# Designing a minibinder against a MarR family regulator

The target is a MarR family winged helix-turn-helix transcriptional regulator from Thermotogaceae.

Target sequence: MNESSILKKFFMVQRLQFQILHKELEKHGIHPGQPPMLMIVANHEGITQNRIAEELNVKPATVAIMLRRMERAGLIRREQDEKDRRLQRVYLTEKGKLYCDFLKQHSQSMETVITKGFTDPEKKQLESFLSRIITNLENHLRGEVND

Starting binder: HDSPETKETKDDLIQLTMDSMAYTLGLTQDILLRKEITKKYNEKKDKVFAAKAEELEEIKKEIIELKKEFLKIINQ

Predicted complex (target, then binder):
Amino acid sequence: MNESSILKKFFMVQRLQFQILHKELEKHGIHPGQPPMLMIVANHEGITQNRIAEELNVKPATVAIMLRRMERAGLIRREQDEKDRRLQRVYLTEKGKLYCDFLKQHSQSMETVITKGFTDPEKKQLESFLSRIITNLENHLRGEVND
Amino acid sequence: HDSPETKETKDDLIQLTMDSMAYTLGLTQDILLRKEITKKYNEKKDKVFAAKAEELEEIKKEIIELKKEFLKIINQ
């Protein structure tokens, strides 16, 4: 088996980034199950519970419980739709917005951590290599590589 | 019919399940393992929803043990 392949390094980078994020969540008392749902709401304020369930591919009952707990924690609020009072629309509170800003800032700071000690030419070359990899994979998905 | 206290305990266990699933999924990109993690935690959620109050403490222990089992697999 090839233990030092480029793909193994991609997997290691992803795992390490997640471990770093998880330690930050613990420091701030943030449940690791909450960020995906909160970010969906941040990107689509006014989203319905059923749409959240579709985006996360989880049962509506699970979403209902998670929303109830985030509402009690002051992260979201719910409002009945003006035209269809059976629909509940989900919005971030001010606390929820701060939490999402923390998640975004953490993501941005990881760019600096990953490239610490790199020169500007090294950063540019790395970006070029990653872009070429992305292009190769996109072409493979299309099946447009020369036959 | 669940009492308010039992409903609160079920909500706690759903949160624990979702937290445990998010953690273990974050540690692996192995597609087959991710599918198994998702399957097993979905089974635990179903068990929580269907449970009687006296069953909930044992289900909590199962969720905790399931996380330990996946971490052993991931860390091999």
């Amino acid at each position: 088996m090839n233990e030092s392949s480029i793909l193994k390094k991609f997997f290691m980078v992803q795992r390490l980034q997640f471990q770093i994020l998880h330690k930050e969540l613990e420091k701030h008392g943030i449940h690791p199950g909450q960020p995906p749902m909160l970010m969906i709401v941040a990107n689509h304020e006014g989203i319905t519970q059923n749409r959240i369930a579709e985006e996360l591919n989880v049962k509506p009952a699970t979403v209902a419980i998670m929303l109830r707990r985030m509402e009690r924690a002051g992260l979201i609020r719910r409002e009945q739709d003006e035209k269809d009072r059976r629909l509940q629309r989900v919005y971030l509170t001010e606390k929820g917005k701060l939490y999402c800003d923390f998640l975004k800032q953490h993501s941005q700071s990881m760019e600096t951590v990953i490239t610490k000690g790199f020169t500007d030419p090294e950063k540019k070359q790395l970006e070029s290599f990653l872009s070429r990899i992305i292009t190769n994979l996109e072409n493979h998905l299309r099946g447009e590589v020369n036959d | 019919h669940d009492s308010p206290e039992t409903k609160e305990t079920k909500d706690d266990l759903i949160q624990l399940t979702m937290d445990s699933m998010a953690y273990t999924l974050g540690l692996t990109q192995d597609i087959l393992l991710r599918k198994e993690i998702t399957k097993k935690y979905n089974e635990k959620k179903d068990k929580v929803f269907a449970a009687k109050a006296e069953e909930l403490e044992e289900i909590k222990k199962e969720i905790i043990e399931l996380k330990k089992e996946f971490l052993k697999i991931i860390n091999q």

All structures and binding effects described here are predicted by computation, not measured in a laboratory.

## Round 1

Problem: Binder Gln15 touches target His31, Met66 and Arg69; Leu27 meets target Phe18 and Gln19; Gln29 meets target Phe11; and Asn75 hydrogen-bonds to target Arg15. What follows from p.Gln15Val, p.Leu27Trp, p.Gln29Phe and p.Asn75Asp together?

Solution: The variant ranks far worse than the start. It cannot be placed reliably on the target, so contacts offer no explanation.

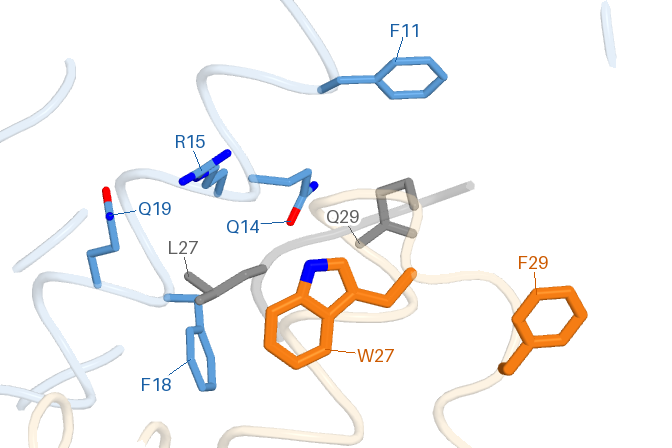
Binder p.Leu27Trp and p.Gln29Phe, overlaid on the earlier pose near target Phe11, Phe18 and Gln19, with old side chains gray, new ones orange and target residues blue. In every panel, a dashed line is a polar contact in that particular model; the description keeps to bonds found in a majority of the models.

## Round 2

Problem: What does p.Gln15Glu alone do beside target His31, Met66 and Arg69?

Solution: It is predicted to boost binding and becomes the incumbent. Glu15 leaves target His31, keeps Met66 and forms a salt bridge with Arg69. Adding a complementary charge without changing length probably explains the gain.

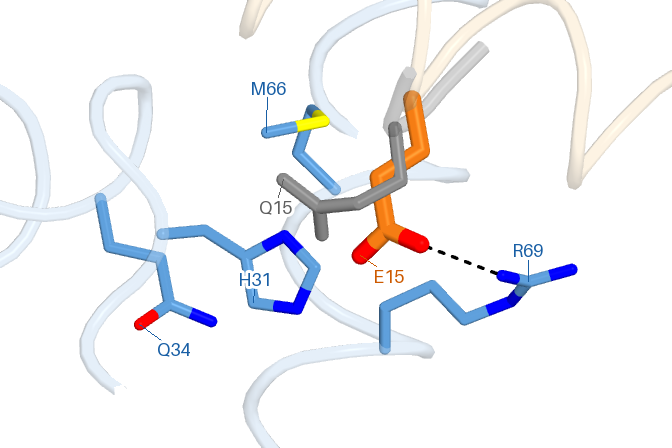
Binder p.Gln15Glu with target His31, Met66 and Arg69.

## Round 3

Problem: Binder Met18 rests against target Val58, Thr62 and Met66. How does p.Met18Phe fare?

Solution: It ranks worse than the incumbent. The ring reaches target Gly33 and Met37 but loses Thr62. In these surroundings, it may fit less comfortably than flexible methionine.

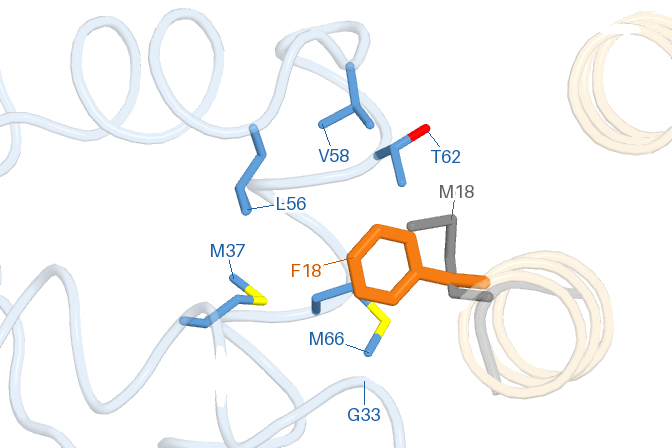
Binder p.Met18Phe among target Gly33, Met37, Val58, Thr62 and Met66.

## Round 4

Problem: Binder Ala50, in helix 2, has no lasting contact with the target. Does p.Ala50Ser matter?

Solution: The ranking is essentially unchanged, and the incumbent stays. Serine also stays clear of the target, which likely explains the indifference.

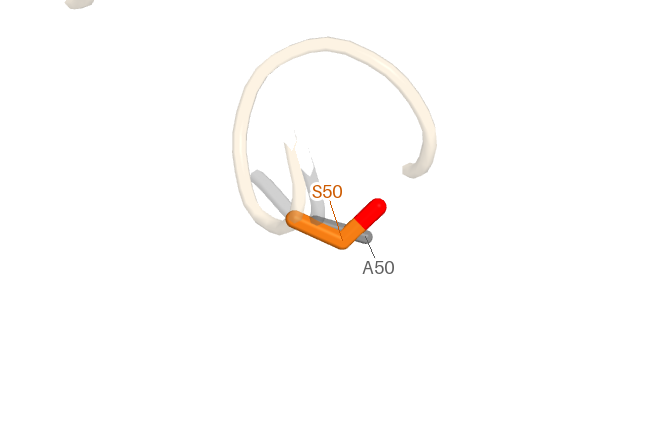
Binder p.Ala50Ser, with no target residue close enough to draw.

## Round 5

Problem: Binder Glu8, Asp12 and Glu15 form salt bridges with target Arg69, Glu8 also with Arg72, while Phe49 covers target Ala61 and Ile65. What comes of p.Glu8Tyr, p.Asp12Tyr, p.Glu15Gln and p.Phe49Ile?

Solution: Predicted binding diminishes sharply, and no dependable pose emerges. Neutralizing the acids facing the target's arginines is a plausible cause, though the smaller residue 49 could contribute.

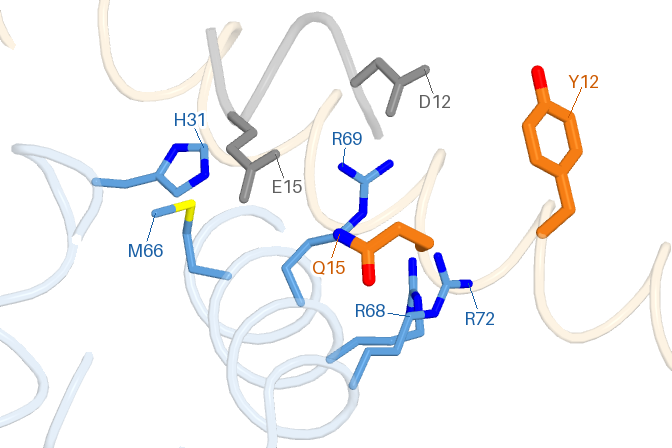
Binder p.Glu15Gln and p.Asp12Tyr, overlaid on the earlier pose near target Arg68, Arg69 and Arg72.

## Round 6

Problem: Binder Lys45, in helix 2, only grazes target Val58 and Thr62. What is the effect of p.Lys45Arg?

Solution: The mutation is predicted to diminish binding. Arginine presses against target Thr62 and Lys59, and repulsion from that lysine probably outweighs the added contact.

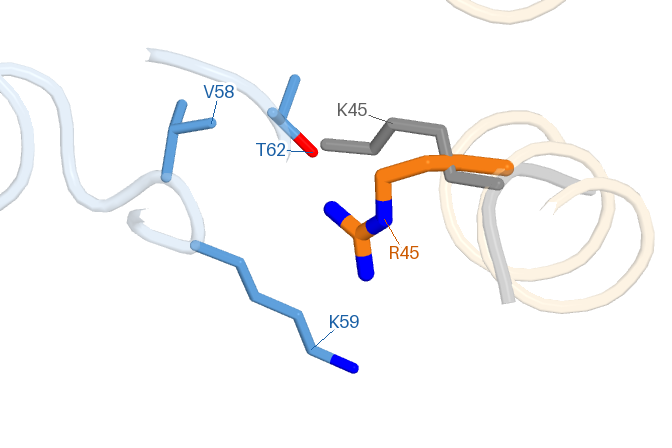
Binder p.Lys45Arg near target Val58, Lys59 and Thr62.

## Round 7

Problem: Binder Glu8, Asp12 and Glu15 pair with target Arg69, and Met18 touches target Val58, Thr62 and Met66. How do p.Glu8Asp, p.Asp12Asn, p.Glu15Asp and p.Met18Ser rank together?

Solution: Far worse, with no trustworthy placement on the target. Shorter acids may fail to reach, asparagine lacks charge, and serine offers little nonpolar surface; their effects cannot be separated.

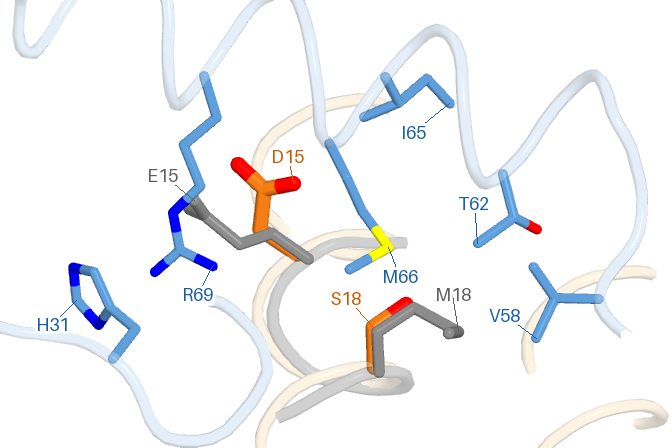
Binder p.Glu15Asp and p.Met18Ser with target Val58, Thr62, Met66 and Arg69.

## Round 8

Problem: Binder Glu15 pairs with target Arg69, Tyr23 meets target Phe18 and His22, Leu27 meets target Phe18 and Gln19, and Ile74 brushes target Arg15. What happens with p.Glu15Val, p.Tyr23Trp, p.Leu27Met and p.Ile74Leu?

Solution: The set ranks far below the incumbent. Trp23 keeps the old partners, Met27 trades target Phe18 for Arg15, and Leu74's backbone hydrogen-bonds to that arginine. Val15 retains only target Met66, making the lost salt bridge one suspect.

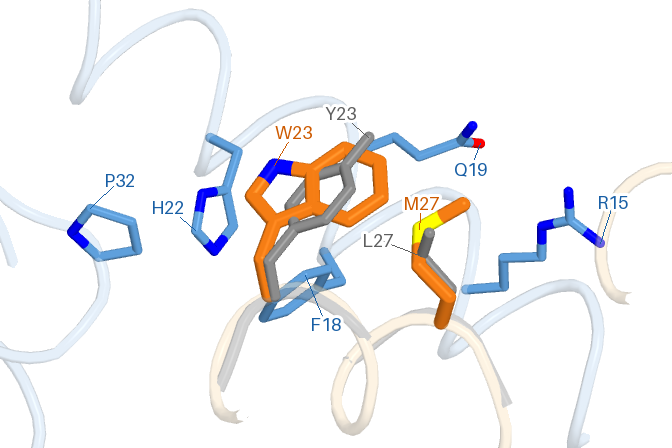
Binder p.Tyr23Trp and p.Leu27Met with target Arg15, Phe18, Gln19 and His22.

## Round 9

Problem: Binder Glu15 pairs with target Arg69 and Ala22 touches target Pro32, while His1 and Thr24 make no persistent contact. What do p.His1Ser, p.Glu15Gln, p.Ala22Phe and p.Thr24Ile bring?

Solution: They are predicted to diminish binding greatly. Ser1 and Ile24 remain unengaged, and Phe22 shifts to target Gly33, Pro36 and Leu56. Gln15 regains target His31 but offers Arg69 a hydrogen bond instead of a salt bridge. Round 2 suggests this accounts for part of the loss.

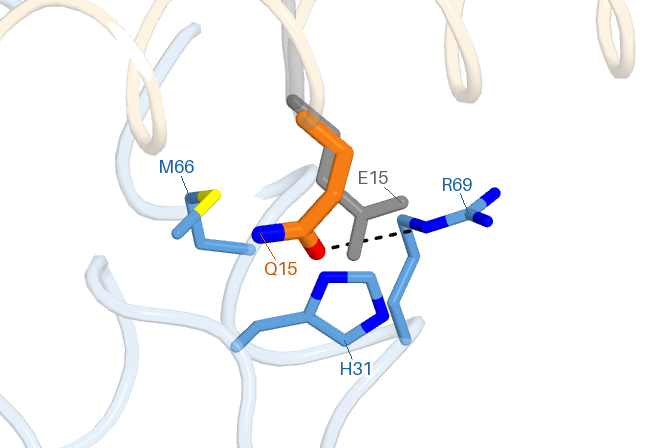
Binder p.Glu15Gln with target His31, Met66 and Arg69.

## Round 10

Problem: Binder Met18 touches target Val58, Thr62 and Met66, and Ala22 touches target Pro32; Ser20 and Ile31 have no regular partner. What results from p.Met18Phe, p.Ser20Ala, p.Ala22Met and p.Ile31Pro?

Solution: The combination ranks better and becomes the incumbent. Phe18 holds methionine's partners, including target Thr62, and adds Gly33, Met37 and Leu56. Met22 reaches target Gly33 and Pro36, while Ala20 and Pro31 stay off the interface. Elsewhere, binder Ile14 gains target Thr62, Met21 gains Val58, and Tyr23 gains Pro32.

Since p.Met18Phe alone ranked worse, its companions may help seat the ring, but no single mutation can take the credit.

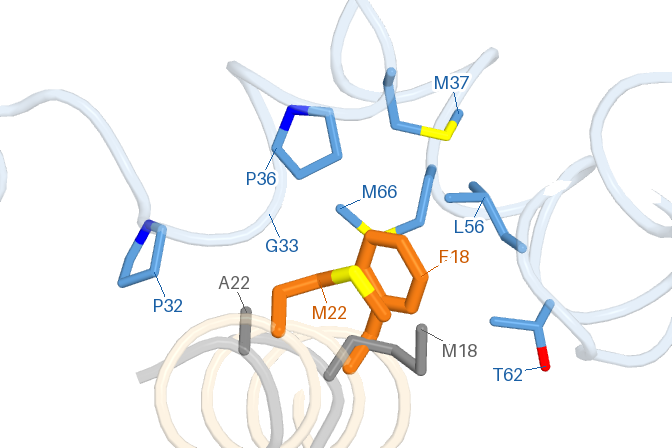
Binder p.Met18Phe and p.Ala22Met with target Gly33, Pro36, Met37, Leu56, Thr62 and Met66.

## Round 11

Problem: Binder Lys45 now leans on target Thr62, whereas Thr24, Leu32 and Glu57 have no stable target contacts. How do p.Thr24Leu, p.Leu32Glu, p.Lys45Ala and p.Glu57Lys compare?

Solution: Together they are predicted to boost binding, giving a new incumbent. Ala45 only skims target Thr62, and the others remain unengaged, so added contact is no explanation. Removing positive charge near target Lys59 would fit round 6, though effects on the binder's fold are also possible.

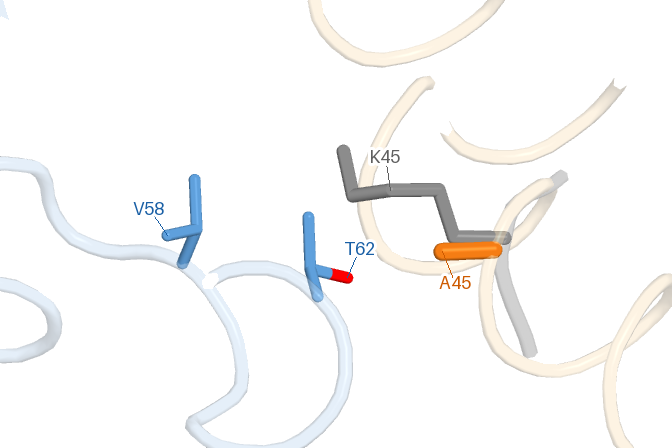
Binder p.Lys45Ala beside target Val58 and Thr62.

## Round 12

Problem: Binder Met21 lies against target Val58. What does p.Met21Trp change?

Solution: The design ranks worse. Tryptophan still touches only target Val58, although binder Asn42 and Asp46 gain contact with target Lys59. The contacts leave the loss unexplained; the bulky ring may fit awkwardly.

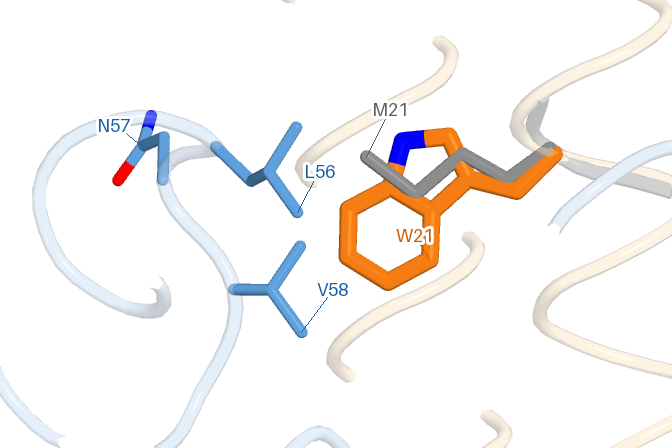
Binder p.Met21Trp near target Leu56, Asn57 and Val58.

## Round 13

Problem: Binder Glu15 touches target Met66 and pairs with Arg69. Where does p.Glu15Asn leave the design?

Solution: Predicted binding diminishes. The shorter, neutral asparagine touches both residues without a salt bridge. Binder Asp12 also loses its bridge to target Arg69, and Asp19 leaves target His31 for that arginine. Glu15 thus appears to organize a wider polar network.

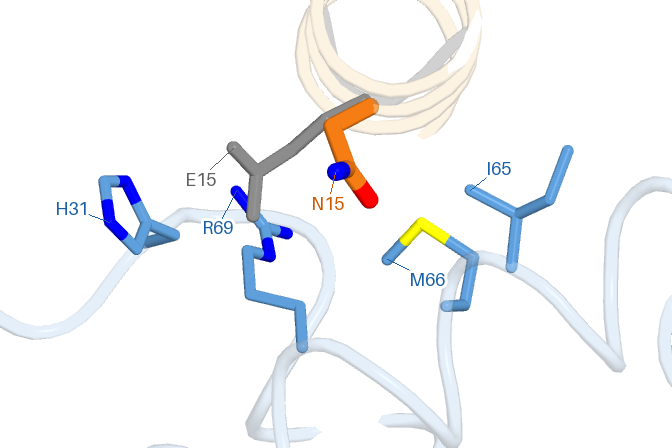
Binder p.Glu15Asn with target His31, Met66 and Arg69.

## Round 14

Problem: Binder Glu15 pairs with target Arg69, Met21 meets target Val58, Thr38 brushes target Asn57, and Phe49 covers target Ala61 and Ile65. What about p.Glu15Met, p.Met21Ser, p.Thr38Ser and p.Phe49Leu?

Solution: This variant ranks worse than the incumbent. Met15 touches target His31, Met66 and Arg69 but carries no charge. Ser21 disengages, Leu49 scarcely reaches its partners, and Ser38 stays marginal. Lost charge and thinner packing probably both contribute.

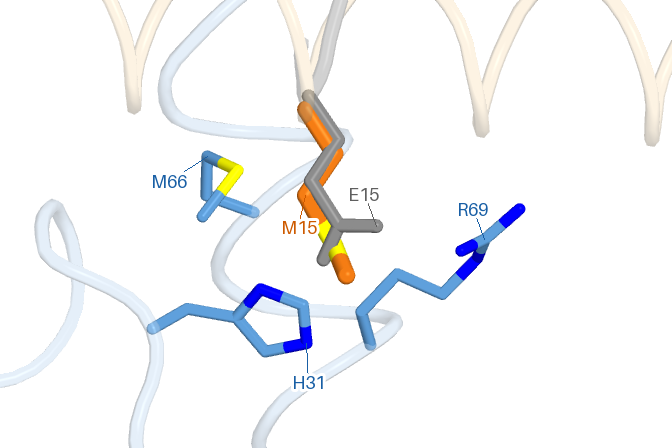
Binder p.Glu15Met with target His31, Met66 and Arg69.

## Round 15

Problem: Binder Glu15 pairs with target Arg69, Met21 meets target Val58, Tyr23 meets target Phe18, His22 and Pro32, and Ile74's backbone bonds to target Arg15. What follows from p.Glu15Val, p.Met21Ile, p.Tyr23Arg and p.Ile74Val?

Solution: A large drop in binding is predicted. Val74 keeps the backbone bond, but Val15 cannot form the salt bridge, Ile21 only grazes target Val58, and Arg23 retains just a faint contact with target Phe18. These losses likely add up.

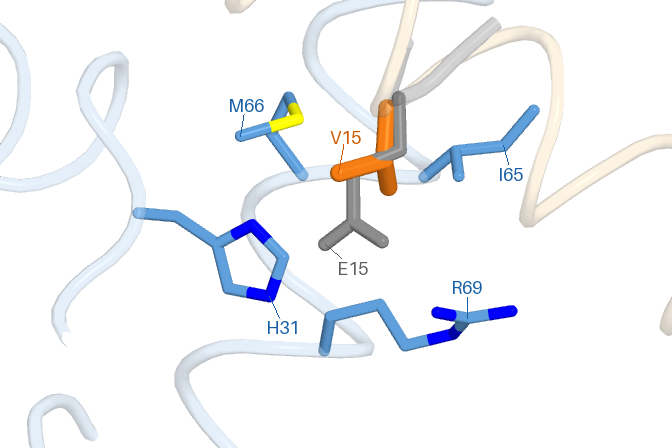
Binder p.Glu15Val with target His31, Met66 and Arg69.

## Round 16

Problem: Binder Asp11, Asp12 and Asp46 form salt bridges with target Arg68, Arg69 and Lys59 respectively, and Ile74's backbone bonds to target Arg15. How do p.Asp11Leu, p.Asp12Gln, p.Asp46Ile and p.Ile74Trp fare?

Solution: They rank far worse, and the pose becomes uncertain. Stripping away the acids that face basic target residues is the likeliest cause, though none is tested alone.

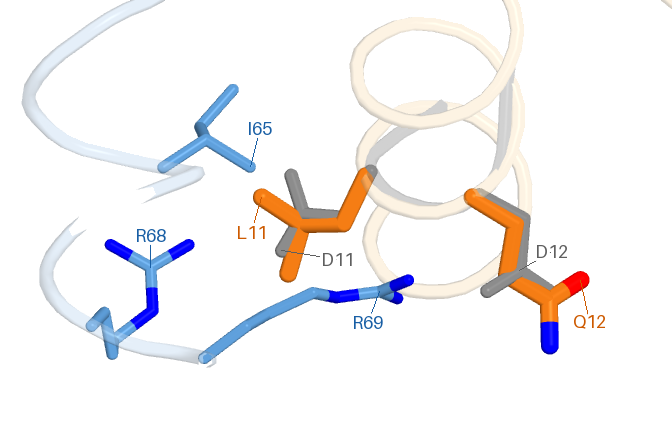
Binder p.Asp11Leu and p.Asp12Gln, overlaid on the earlier pose near target Ile65, Arg68 and Arg69.

## What this target wants

The best design carries the mutations of rounds 2, 10 and 11. It ranks far better than the start, with a confidently predicted interface.

Its sequence: HDSPETKETKDDLIELTFDAMMYLLGLTQDPELRKEITKKYNEKADKVFAAKAEELKEIKKEIIELKKEFLKIINQ

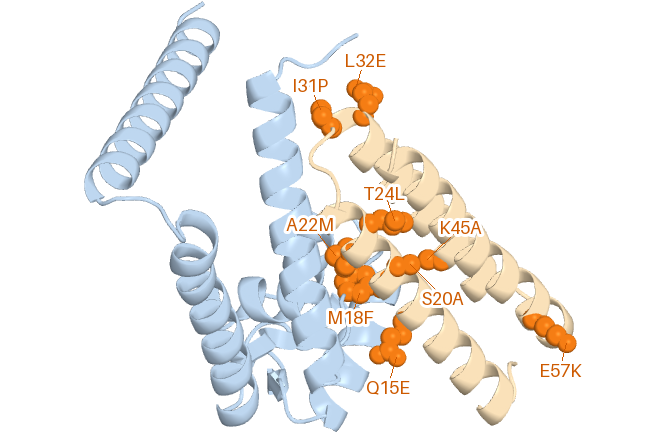
The whole final complex, target pale blue and binder pale orange, with side chains that differ from the start as orange spheres.

The predictions favor acids facing the target's basic residues: binder Asp11 for Arg68, Asp12 and Glu15 for Arg69, and Asp46 for Lys59. The evidence is clearest at position 15, where glutamate outranks both glutamine and asparagine in single mutations.

They also favor a nonpolar center on helix 1. Binder Phe18, in the company of round 10's other mutations, fills the patch around target Met37, Val58 and Met66, flanked by binder Ile14, Met21 and Met22. Binder Tyr23 and Leu27 cover target Phe18, Phe49 covers target Ala61 and Ile65, and Asp19 hydrogen-bonds to target His31 and the Gly33 backbone, though these roles are not tested singly.

The predictions argue against neutralizing the acids, placing arginine at binder position 45 or tryptophan at 21, and introducing Phe18 alone.